Side-chain substitutions in a minibinder against acylphosphatase

The target was an acylphosphatase from the bacterial candidate phyla.

Target sequence: MQAEVVVQGVVQGVGYRFFVLNQARLFDIKGYVRNLPDGSVEVVAEGEKGIVKDFVDRLRIGPLSAHVTGIDVKWHEKDSGFTEFRLRY

Starting binder sequence: QPLSLSERRALLLEAIKRAKGSTSRREQSFYNFLKEVVERELELSEANSMDDFARFIESLPEDDVDDLLAMAAAAAQ

This is the structural model for those sequences.
Amino acid sequence: MQAEVVVQGVVQGVGYRFFVLNQARLFDIKGYVRNLPDGSVEVVAEGEKGIVKDFVDRLRIGPLSAHVTGIDVKWHEKDSGFTEFRLRY
Amino acid sequence: QPLSLSERRALLLEAIKRAKGSTSRREQSFYNFLKEVVERELELSEANSMDDFARFIESLPEDDVDDLLAMAAAAAQ
């Protein structure tokens, strides 16, 4: 199961990508996180469906320094074969 | 007055030193998280010295330095 997530709000320059990296490692989620040019953050997460859902719920919270105002989630029944979770640029 | 990137890297290293020695759960959590990141990025079995953290910080682009500074500040509150 893969989720494509776009997180909106005060989410760049506030530690959000490192928060996501930490959560992904705790949940053993594979994929990546990156800043988008429009100020949002993209997360691609692969794993067991229940675990990925729990992980996405954590993304709505974010770190203390961030302010999440919206989140778009698209679910896919595919496996892109990610072997780790990485920051992308 | 805005700090240079070099000055921000130095502040981040100092924040990590403070977090390592802190009794705060938030600061210990930040330190342990960053230790794991450093171990992965530098392919170390354990990041033990501030030299390991300094090498990692020197490799970071400006946006990552600023993200980690924001996390460190939040952990210190």

Nothing was measured in a laboratory, and every structure and outcome here was a computed prediction.

The first design made Glu36→Ile/Ala74→Glu in the binder. Glu36 had only grazed target Arg25, and Ala74 had no lasting contact. Where these substitutions were made, predicted affinity climbed above that of the starting binder. Ile36 rested against target Arg25, while Glu74 reached target Pro63 and Leu64 and hydrogen-bonded to the latter's backbone. Either added contact could have helped. This design became the reference, the best so far, on which later designs were built and against which they were judged.

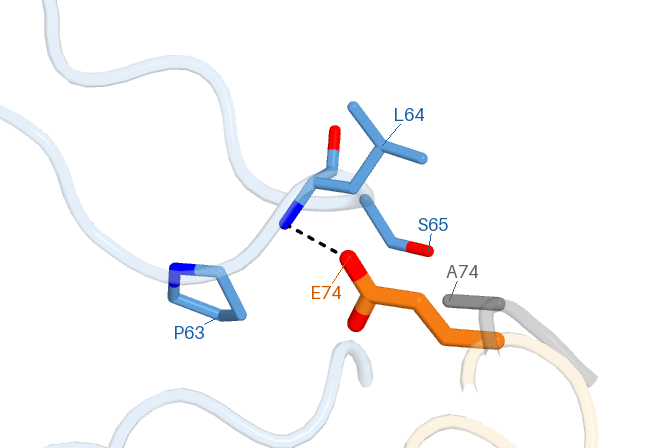
Ala74→Glu near target Pro63, Leu64 and Ser65, with the old side chain gray, the new one orange and target residues blue. These views use one predicted model apiece and draw its polar contacts as dashes; the description keeps to bonds found in a majority of the models.

The second design made Asp63→Glu/Ala70→Leu. Asp63 had scarcely reached target Arg17 and Asn35, and Ala70 had lain against target Val14. The variant's affinity was estimated to be lower than that of the reference, which was kept. Glu63 formed a salt bridge with target Arg17 and Leu70 still met target Val14, but binder Arg40 lost a hydrogen bond to the backbone of target Phe85. Leucine may have been too bulky here, although its effect was not isolated.

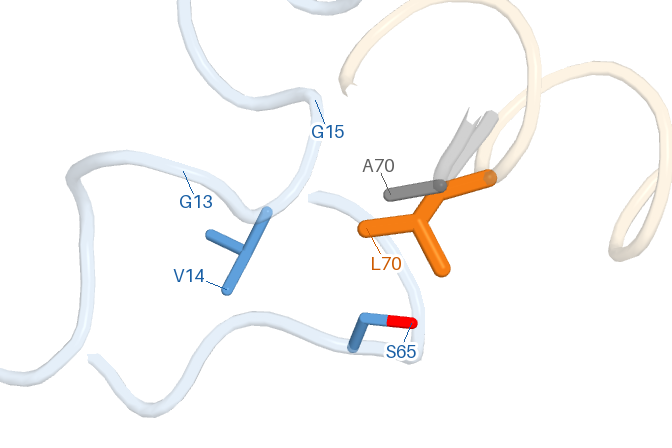
Ala70→Leu near target Gly13, Val14, Gly15 and Ser65.

The third design made Val37→Leu/Asp63→Glu. Both old residues had made only glancing contacts, Val37 with target Leu21 and Asp63 with target Arg17 and Asn35. When this variant was assessed, its predicted binding was far stronger than that of the reference. Leu37 nestled against target Phe18 and Leu21. Glu63 formed a salt bridge and a backbone hydrogen bond with target Arg17, hydrogen-bonded to target Asn35 and touched target Tyr89. Each side chain gained one carbon, which probably brought suitable chemistry within reach. Both substitutions entered the reference.

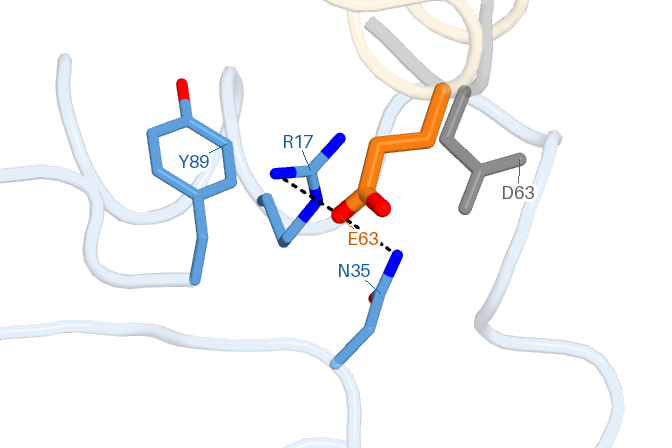
Asp63→Glu near target Arg17, Asn35 and Tyr89.

The fourth design made Phe33→Ala/Glu63→Asn/Asp67→Glu/Glu74→Phe. Phe33 had leaned on target Phe18 and Asn22, Glu63 and Asp67 had paired with target Arg17, and Glu74 had hydrogen-bonded to target Leu64 and Ser65. In this variant, the modelled interaction was greatly weakened, and the reference stood. The binder could not be placed reliably, so no new contacts could be read. Losing an aromatic ring and two carboxylates at once was a plausible cause.

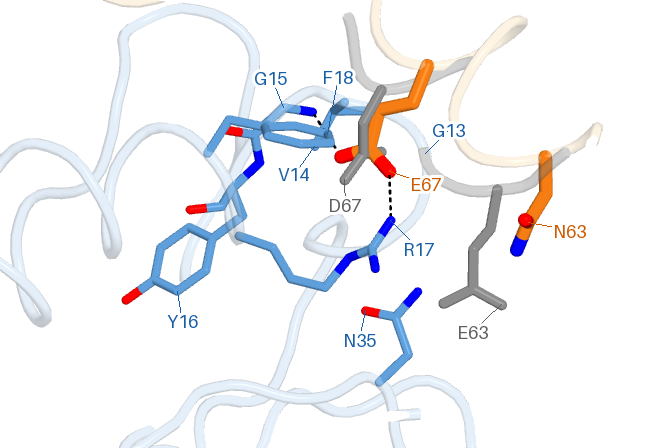
Asp67→Glu/Glu63→Asn near target Gly13 through Phe18 and Asn35.

The fifth design made Ala70→Tyr/Glu74→Ala. Ala70 had touched target Val14, and Glu74 had held the target loop at Leu64 and Ser65. These substitutions were expected to lower affinity sharply and were dropped. Tyr70 contacted target Val14 and Ser65, but Ala74 had no stable partner. The large ring apparently could not make up for the lost hydrogen bonds, and may itself have crowded the site.

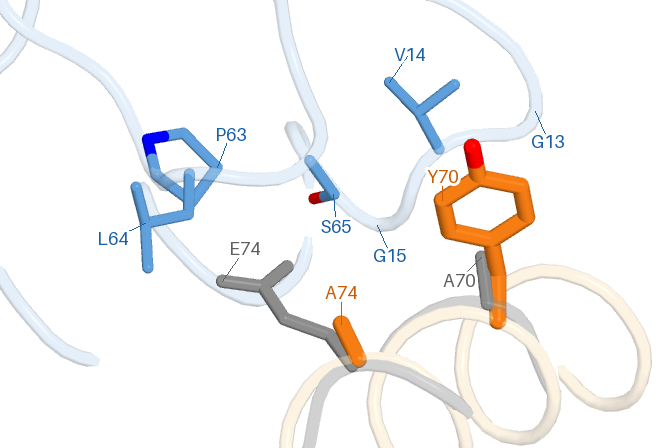
Ala70→Tyr/Glu74→Ala near target Val14, Leu64 and Ser65.

The sixth design made Ile36→Asp/Leu37→Val. Ile36 had lain against target Arg25, and Leu37 against target Phe18 and Leu21. Where this pair was introduced, predicted affinity fell steeply, leaving the reference unchanged. Asp36 found no lasting contact, and Val37 merely brushed target Arg25. The binder's second helix seemed to need nonpolar bulk here, which a negative charge did not replace even with an arginine nearby.

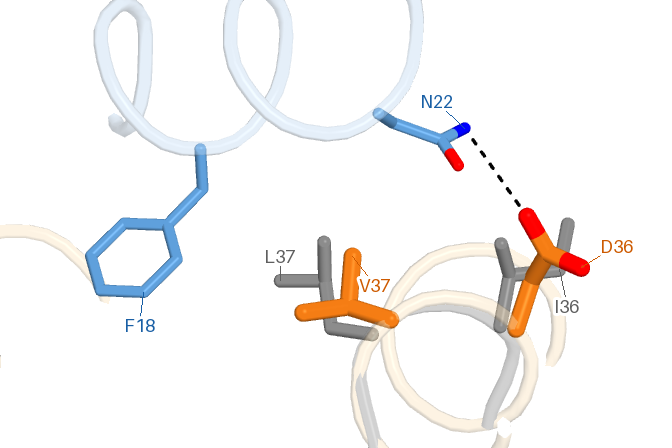
Leu37→Val/Ile36→Asp near target Phe18 and Asn22, with the old binder laid onto the new pose.

The seventh design made Met71→Val/Glu74→Met. Met71 had contacted target Phe18, and Glu74 had hydrogen-bonded to target Leu64 and Ser65. The variant's affinity was estimated to be far below that of the reference, and it was set aside. Val71 touched target Gly15 instead, while Met74 stayed against the same loop without hydrogen bonds. Shorter reach at position 71 and lost polarity at position 74 could each have contributed.

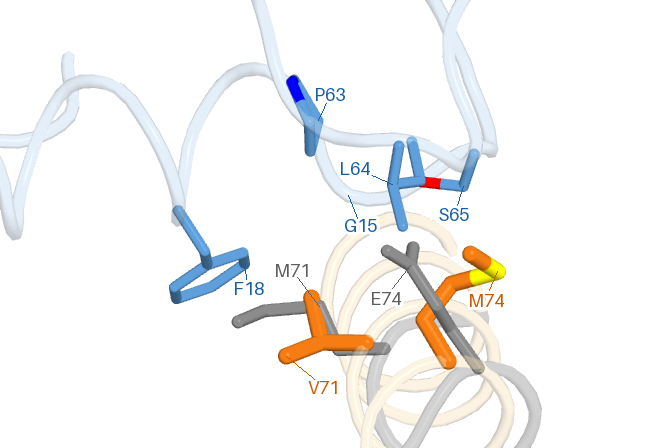
Glu74→Met/Met71→Val near target Gly15, Phe18, Leu64 and Ser65.

The eighth design made Glu63→Met/Asp67→Glu. Both old residues had formed salt bridges with target Arg17, and Asp67 had also hydrogen-bonded to the backbone of target Gly13, Val14 and Gly15. On assessment, this variant's computed binding was far weaker than that of the reference, which remained. Met63 touched only target Gly13. Glu67 kept the salt bridge but, of those backbone bonds, only the one to target Gly13. A missing charge and a poorer fit of the longer acid were likely explanations.

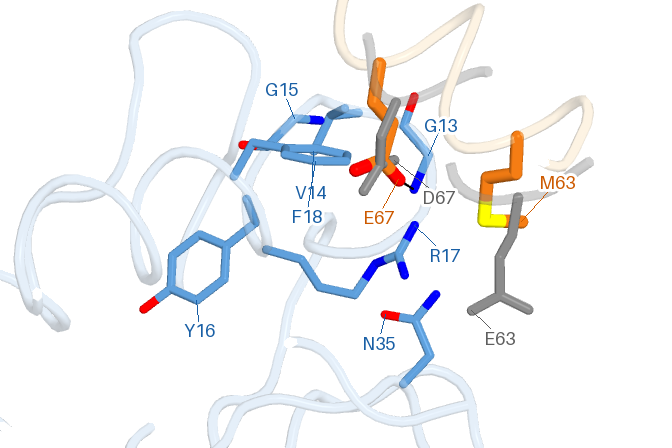
Asp67→Glu/Glu63→Met near target Gly13 through Phe18 and Asn35.

The ninth design made Arg26→Asp/Phe33→Val/Glu63→Pro/Leu68→Phe. Arg26 had skimmed target Leu64, Phe33 and Leu68 had met target Phe18, and Glu63 had paired with target Arg17. In this variant, the predicted interaction was severely weakened, and nothing was carried forward. No dependable arrangement of the complex emerged. Proline removed a charge and may have disturbed the binder's fourth helix, while the size changes may have spoiled the fit around target Phe18.

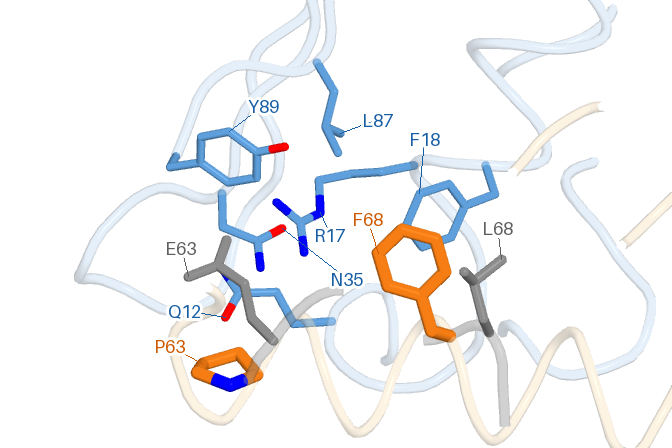
Glu63→Pro/Leu68→Phe near target Arg17, Phe18, Asn35 and Tyr89.

The tenth design made Asp64→Leu/Glu74→Tyr. Asp64 had formed a salt bridge with target Arg17, touched target Phe18 and hydrogen-bonded to target Tyr89, while Glu74 had held target Leu64 and Ser65. The pair was expected to lower affinity greatly and was not kept. The binder's placement was uncertain, but the result suggested that larger, uncharged side chains could not stand in for both acids.

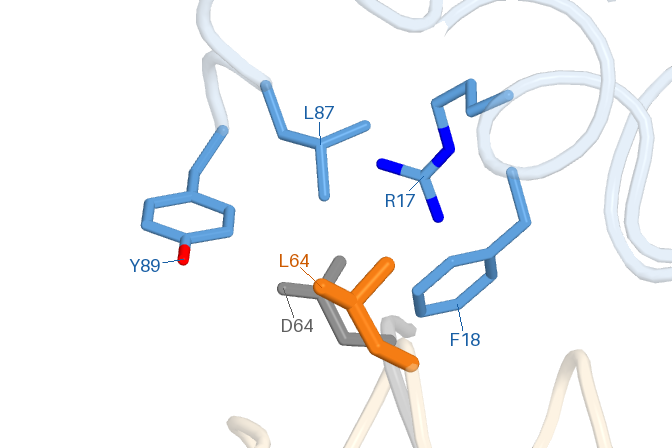
Asp64→Leu near target Arg17, Phe18, Leu87 and Tyr89.

The eleventh design made Ser29→Asn/Arg40→Lys/Ser45→Gly/Ala70→Val. Neither serine had a steady partner on the target, Arg40 had pressed against the similarly charged target Arg25, and Ala70 had touched target Val14. Where these substitutions were made, predicted affinity climbed. Lys40 left target Arg25 for a salt bridge with target Glu84, Val70 stayed against target Val14, and Asn29 and Gly45 made no lasting contact. Better charge pairing or a snugger nonpolar fit may have outweighed the loss of some hydrogen bonds from binder Glu63 and Glu74. No single substitution could be credited, and all four entered the reference.

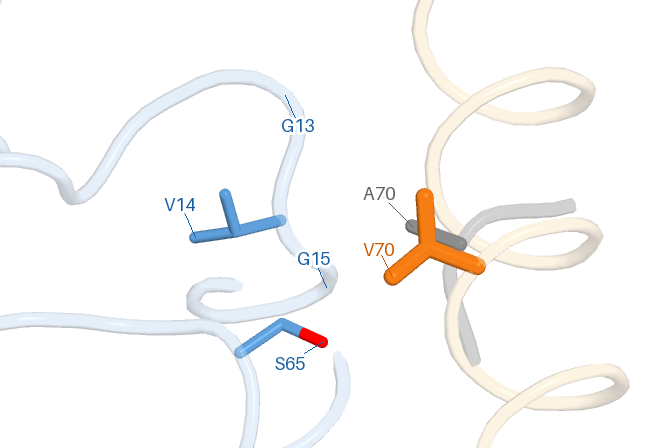
Ala70→Val near target Gly13, Val14, Gly15 and Ser65.

The twelfth design made Ile36→Asp/Val38→Thr/Ala47→Val/Val70→Ala. Ile36 had met target Arg25 and Val70 target Val14, whereas Val38 and Ala47 had no regular target contact. The variant's affinity was estimated to be much lower than that of the reference, which was retained. Asp36 formed a salt bridge with target Arg25, but binder Lys40 lost its own with target Glu84, and binder Leu37 lost target Leu21. The new ion pair apparently did not compensate for these losses.

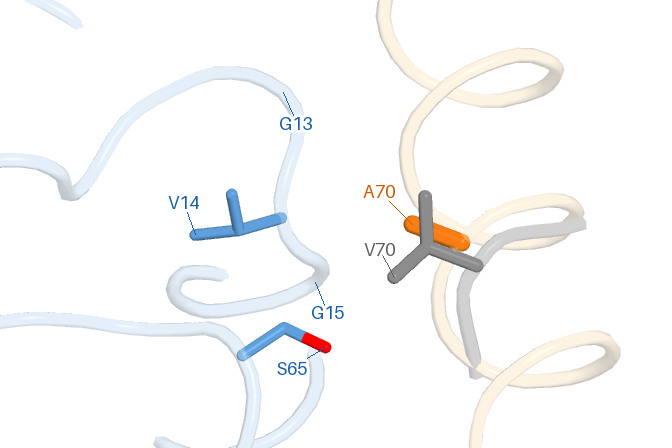
Val70→Ala near target Gly13, Val14, Gly15 and Ser65.

The thirteenth design made Glu63→Asp/Asp67→Glu/Glu74→Lys/Gln77→Arg. Glu63 and Asp67 had paired with target Arg17, Glu74 had hydrogen-bonded to target Ser65, and Gln77 had grazed target Leu64. When this variant was assessed, its predicted binding was far weaker than that of the reference, and it was discarded. No trustworthy placement was found. Altered acid lengths and the charge reversal at position 74 were both possible causes.

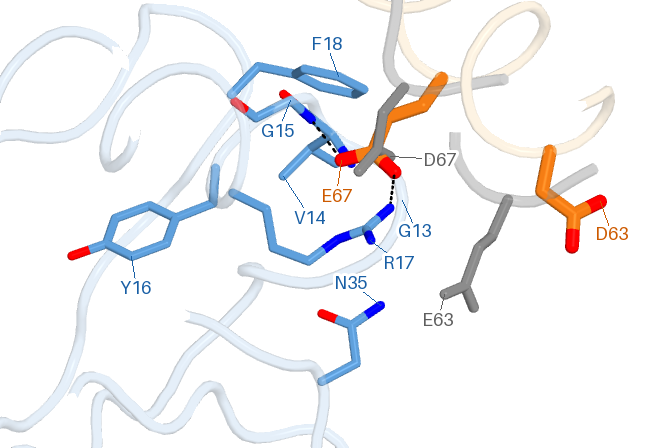
Asp67→Glu/Glu63→Asp near target Gly13 through Phe18 and Asn35.

The fourteenth design made Pro61→Lys/Glu63→Gln/Asp67→Trp/Glu74→Phe. Pro61 had rested on target Tyr89, Glu63 and Asp67 had engaged target Arg17, and Glu74 had bonded to target Ser65. In this variant, the computed interaction was greatly weakened, so the reference stood. The complex was too uncertain to interpret in detail. Removing three acids was probably costly, and tryptophan may not have fitted where aspartate had tucked against target Gly13 and Gly15.

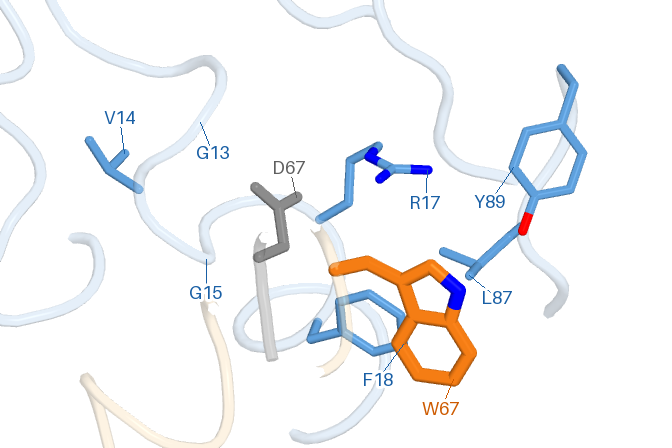
Asp67→Trp near target Gly13, Gly15, Arg17 and Phe18, with the variant laid onto the earlier design's pose.

The fifteenth design made Phe33→Gln/Pro61→Leu. Phe33 had lain against target Phe18 and Asn22, and Pro61 against target Tyr89. These substitutions were expected to lower affinity steeply and were not adopted. Gln33 hydrogen-bonded to target Asn22 but no longer met target Phe18, while Leu61 still touched target Tyr89. The lost aromatic contact offered a likely reason, though replacing proline could also have loosened the binder's loop.

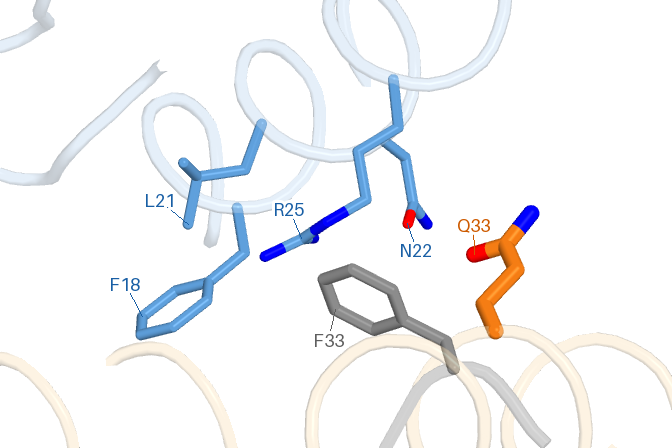
Phe33→Gln near target Phe18, Leu21, Asn22 and Arg25.

The sixteenth design made Phe33→Thr/Asp64→Arg/Leu68→Phe/Val70→Gln. Phe33, Asp64 and Leu68 had all bordered target Phe18, Asp64 had also paired with target Arg17, and Val70 had touched target Val14. Where this set was introduced, predicted affinity dropped sharply, and the reference was unchanged. The binder had no well-defined position. Repulsion between the new arginine and target Arg17 was one possible cause, and disrupted nonpolar packing another.

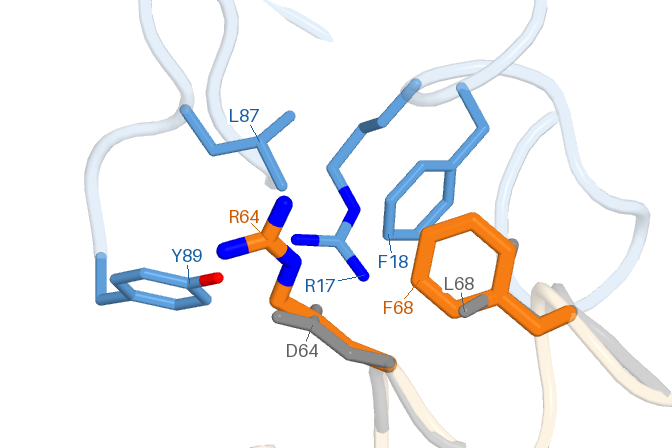
Asp64→Arg/Leu68→Phe near target Arg17, Phe18 and Tyr89, with the variant laid onto the earlier design's pose.

The seventeenth design made Asp64→Phe/Glu74→Arg. Asp64 had linked target Arg17 and Tyr89, and Glu74 had hydrogen-bonded to both the backbone and side chain of target Ser65. The variant's affinity was estimated to be far lower than that of the reference, and it was dropped. Its contacts could not be assigned reliably. Neither new side chain could accept hydrogen bonds as a carboxylate does, which may have explained the loss.

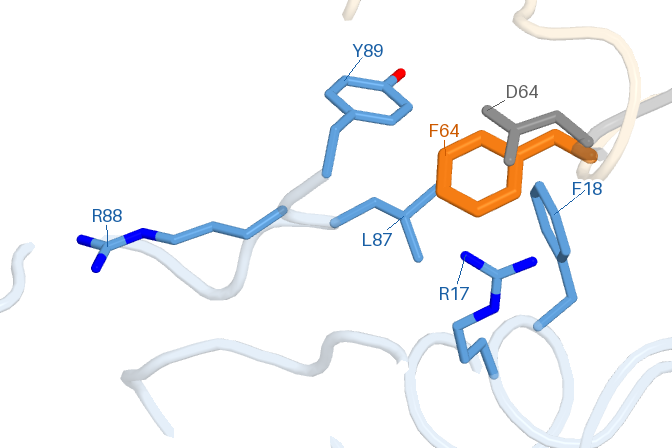
Asp64→Phe near target Arg17, Phe18, Leu87 and Tyr89.

The eighteenth design made Asp64→Val/Glu74→His, again replacing the partners of target Arg17, Tyr89 and Ser65. On assessment, this variant's modelled binding was far weaker than that of the reference, which remained. Once more the binder could not be placed with confidence. That smaller replacements also fared poorly pointed to the missing acids more than to crowding, although the two positions were not separated.

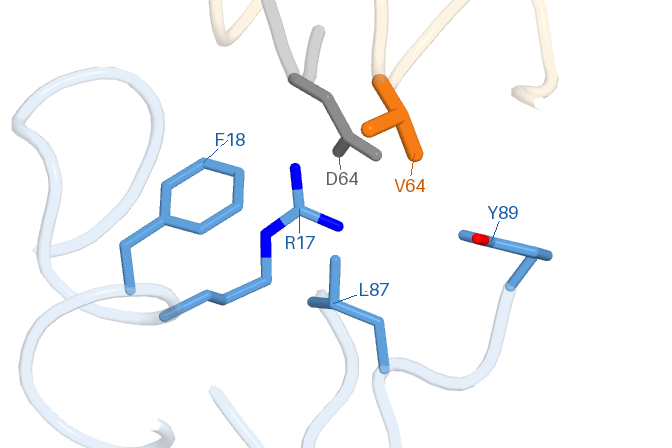
Asp64→Val near target Arg17, Phe18, Leu87 and Tyr89.

The nineteenth design made Ile36→Asp/Val70→Ala. Ile36 had leaned on target Arg25, and Val70 on target Val14. In this variant, the predicted interaction was greatly weakened, and the pair was not kept. Asp36 hardly reached target Arg25, while Ala70 still met target Val14. As in the twelfth design, binder Leu37 and Lys40 lost target Leu21 and Glu84, respectively, so the changes at positions 38 and 47 were not needed for a large drop. Ile36 may have helped to seat its neighbours.

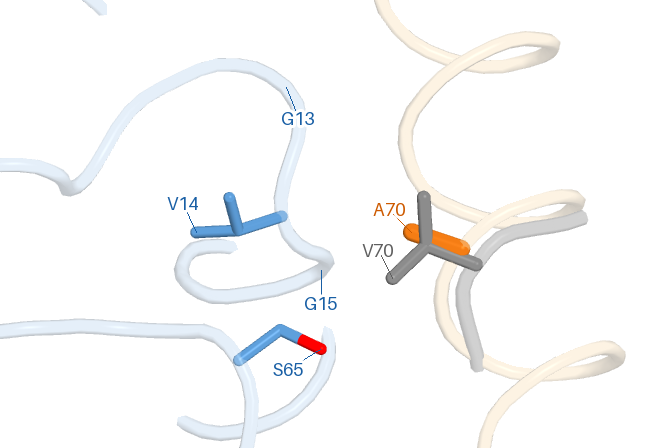
Val70→Ala near target Gly13, Val14, Gly15 and Ser65.

The eleventh design was the best overall, with predicted binding far stronger than that of the starting binder. It carried Ser29→Asn/Glu36→Ile/Val37→Leu/Arg40→Lys/Ser45→Gly/Asp63→Glu/Ala70→Val/Ala74→Glu.

Final binder sequence: QPLSLSERRALLLEAIKRAKGSTSRREQNFYNFLKILVEKELELGEANSMDDFARFIESLPEEDVDDLLVMAAEAAQ

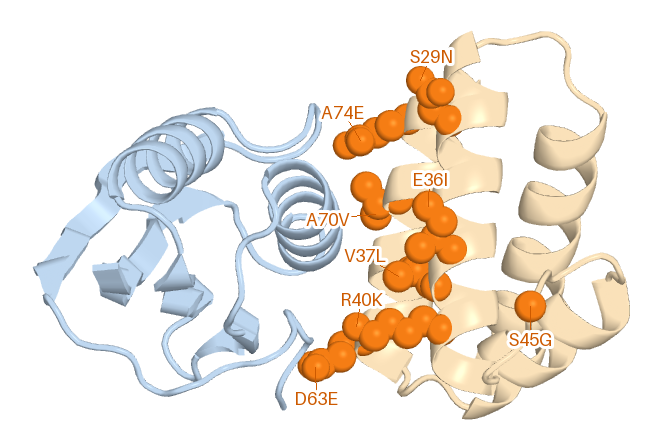
The whole final complex, with the target pale blue, the binder pale orange and side chains that differ from the start as orange spheres.

Because substitutions always came in groups, the preference at each position remained an inference. The predictions favored a cluster of binder acids, Glu63, Asp64 and Asp67, around target Arg17, with binder Glu74 hydrogen-bonding to the target loop at Ser65. Length appeared to matter as well as charge, with glutamate suiting position 63 and aspartate position 67.

They also favored surrounding target Phe18 with the binder's nonpolar Phe33, Leu37, Leu68 and Met71. Around this patch, the best design set Ile36 against target Arg25, Pro61 against target Tyr89 and a compact Val70 against target Val14, while Lys40 paired with target Glu84. On these predictions, the changes to avoid in the binder were neutralizing or reversing the interface acids, removing the ring at position 33, placing an acid at 36, shortening 37 or 71, and putting a bulky side chain at 70.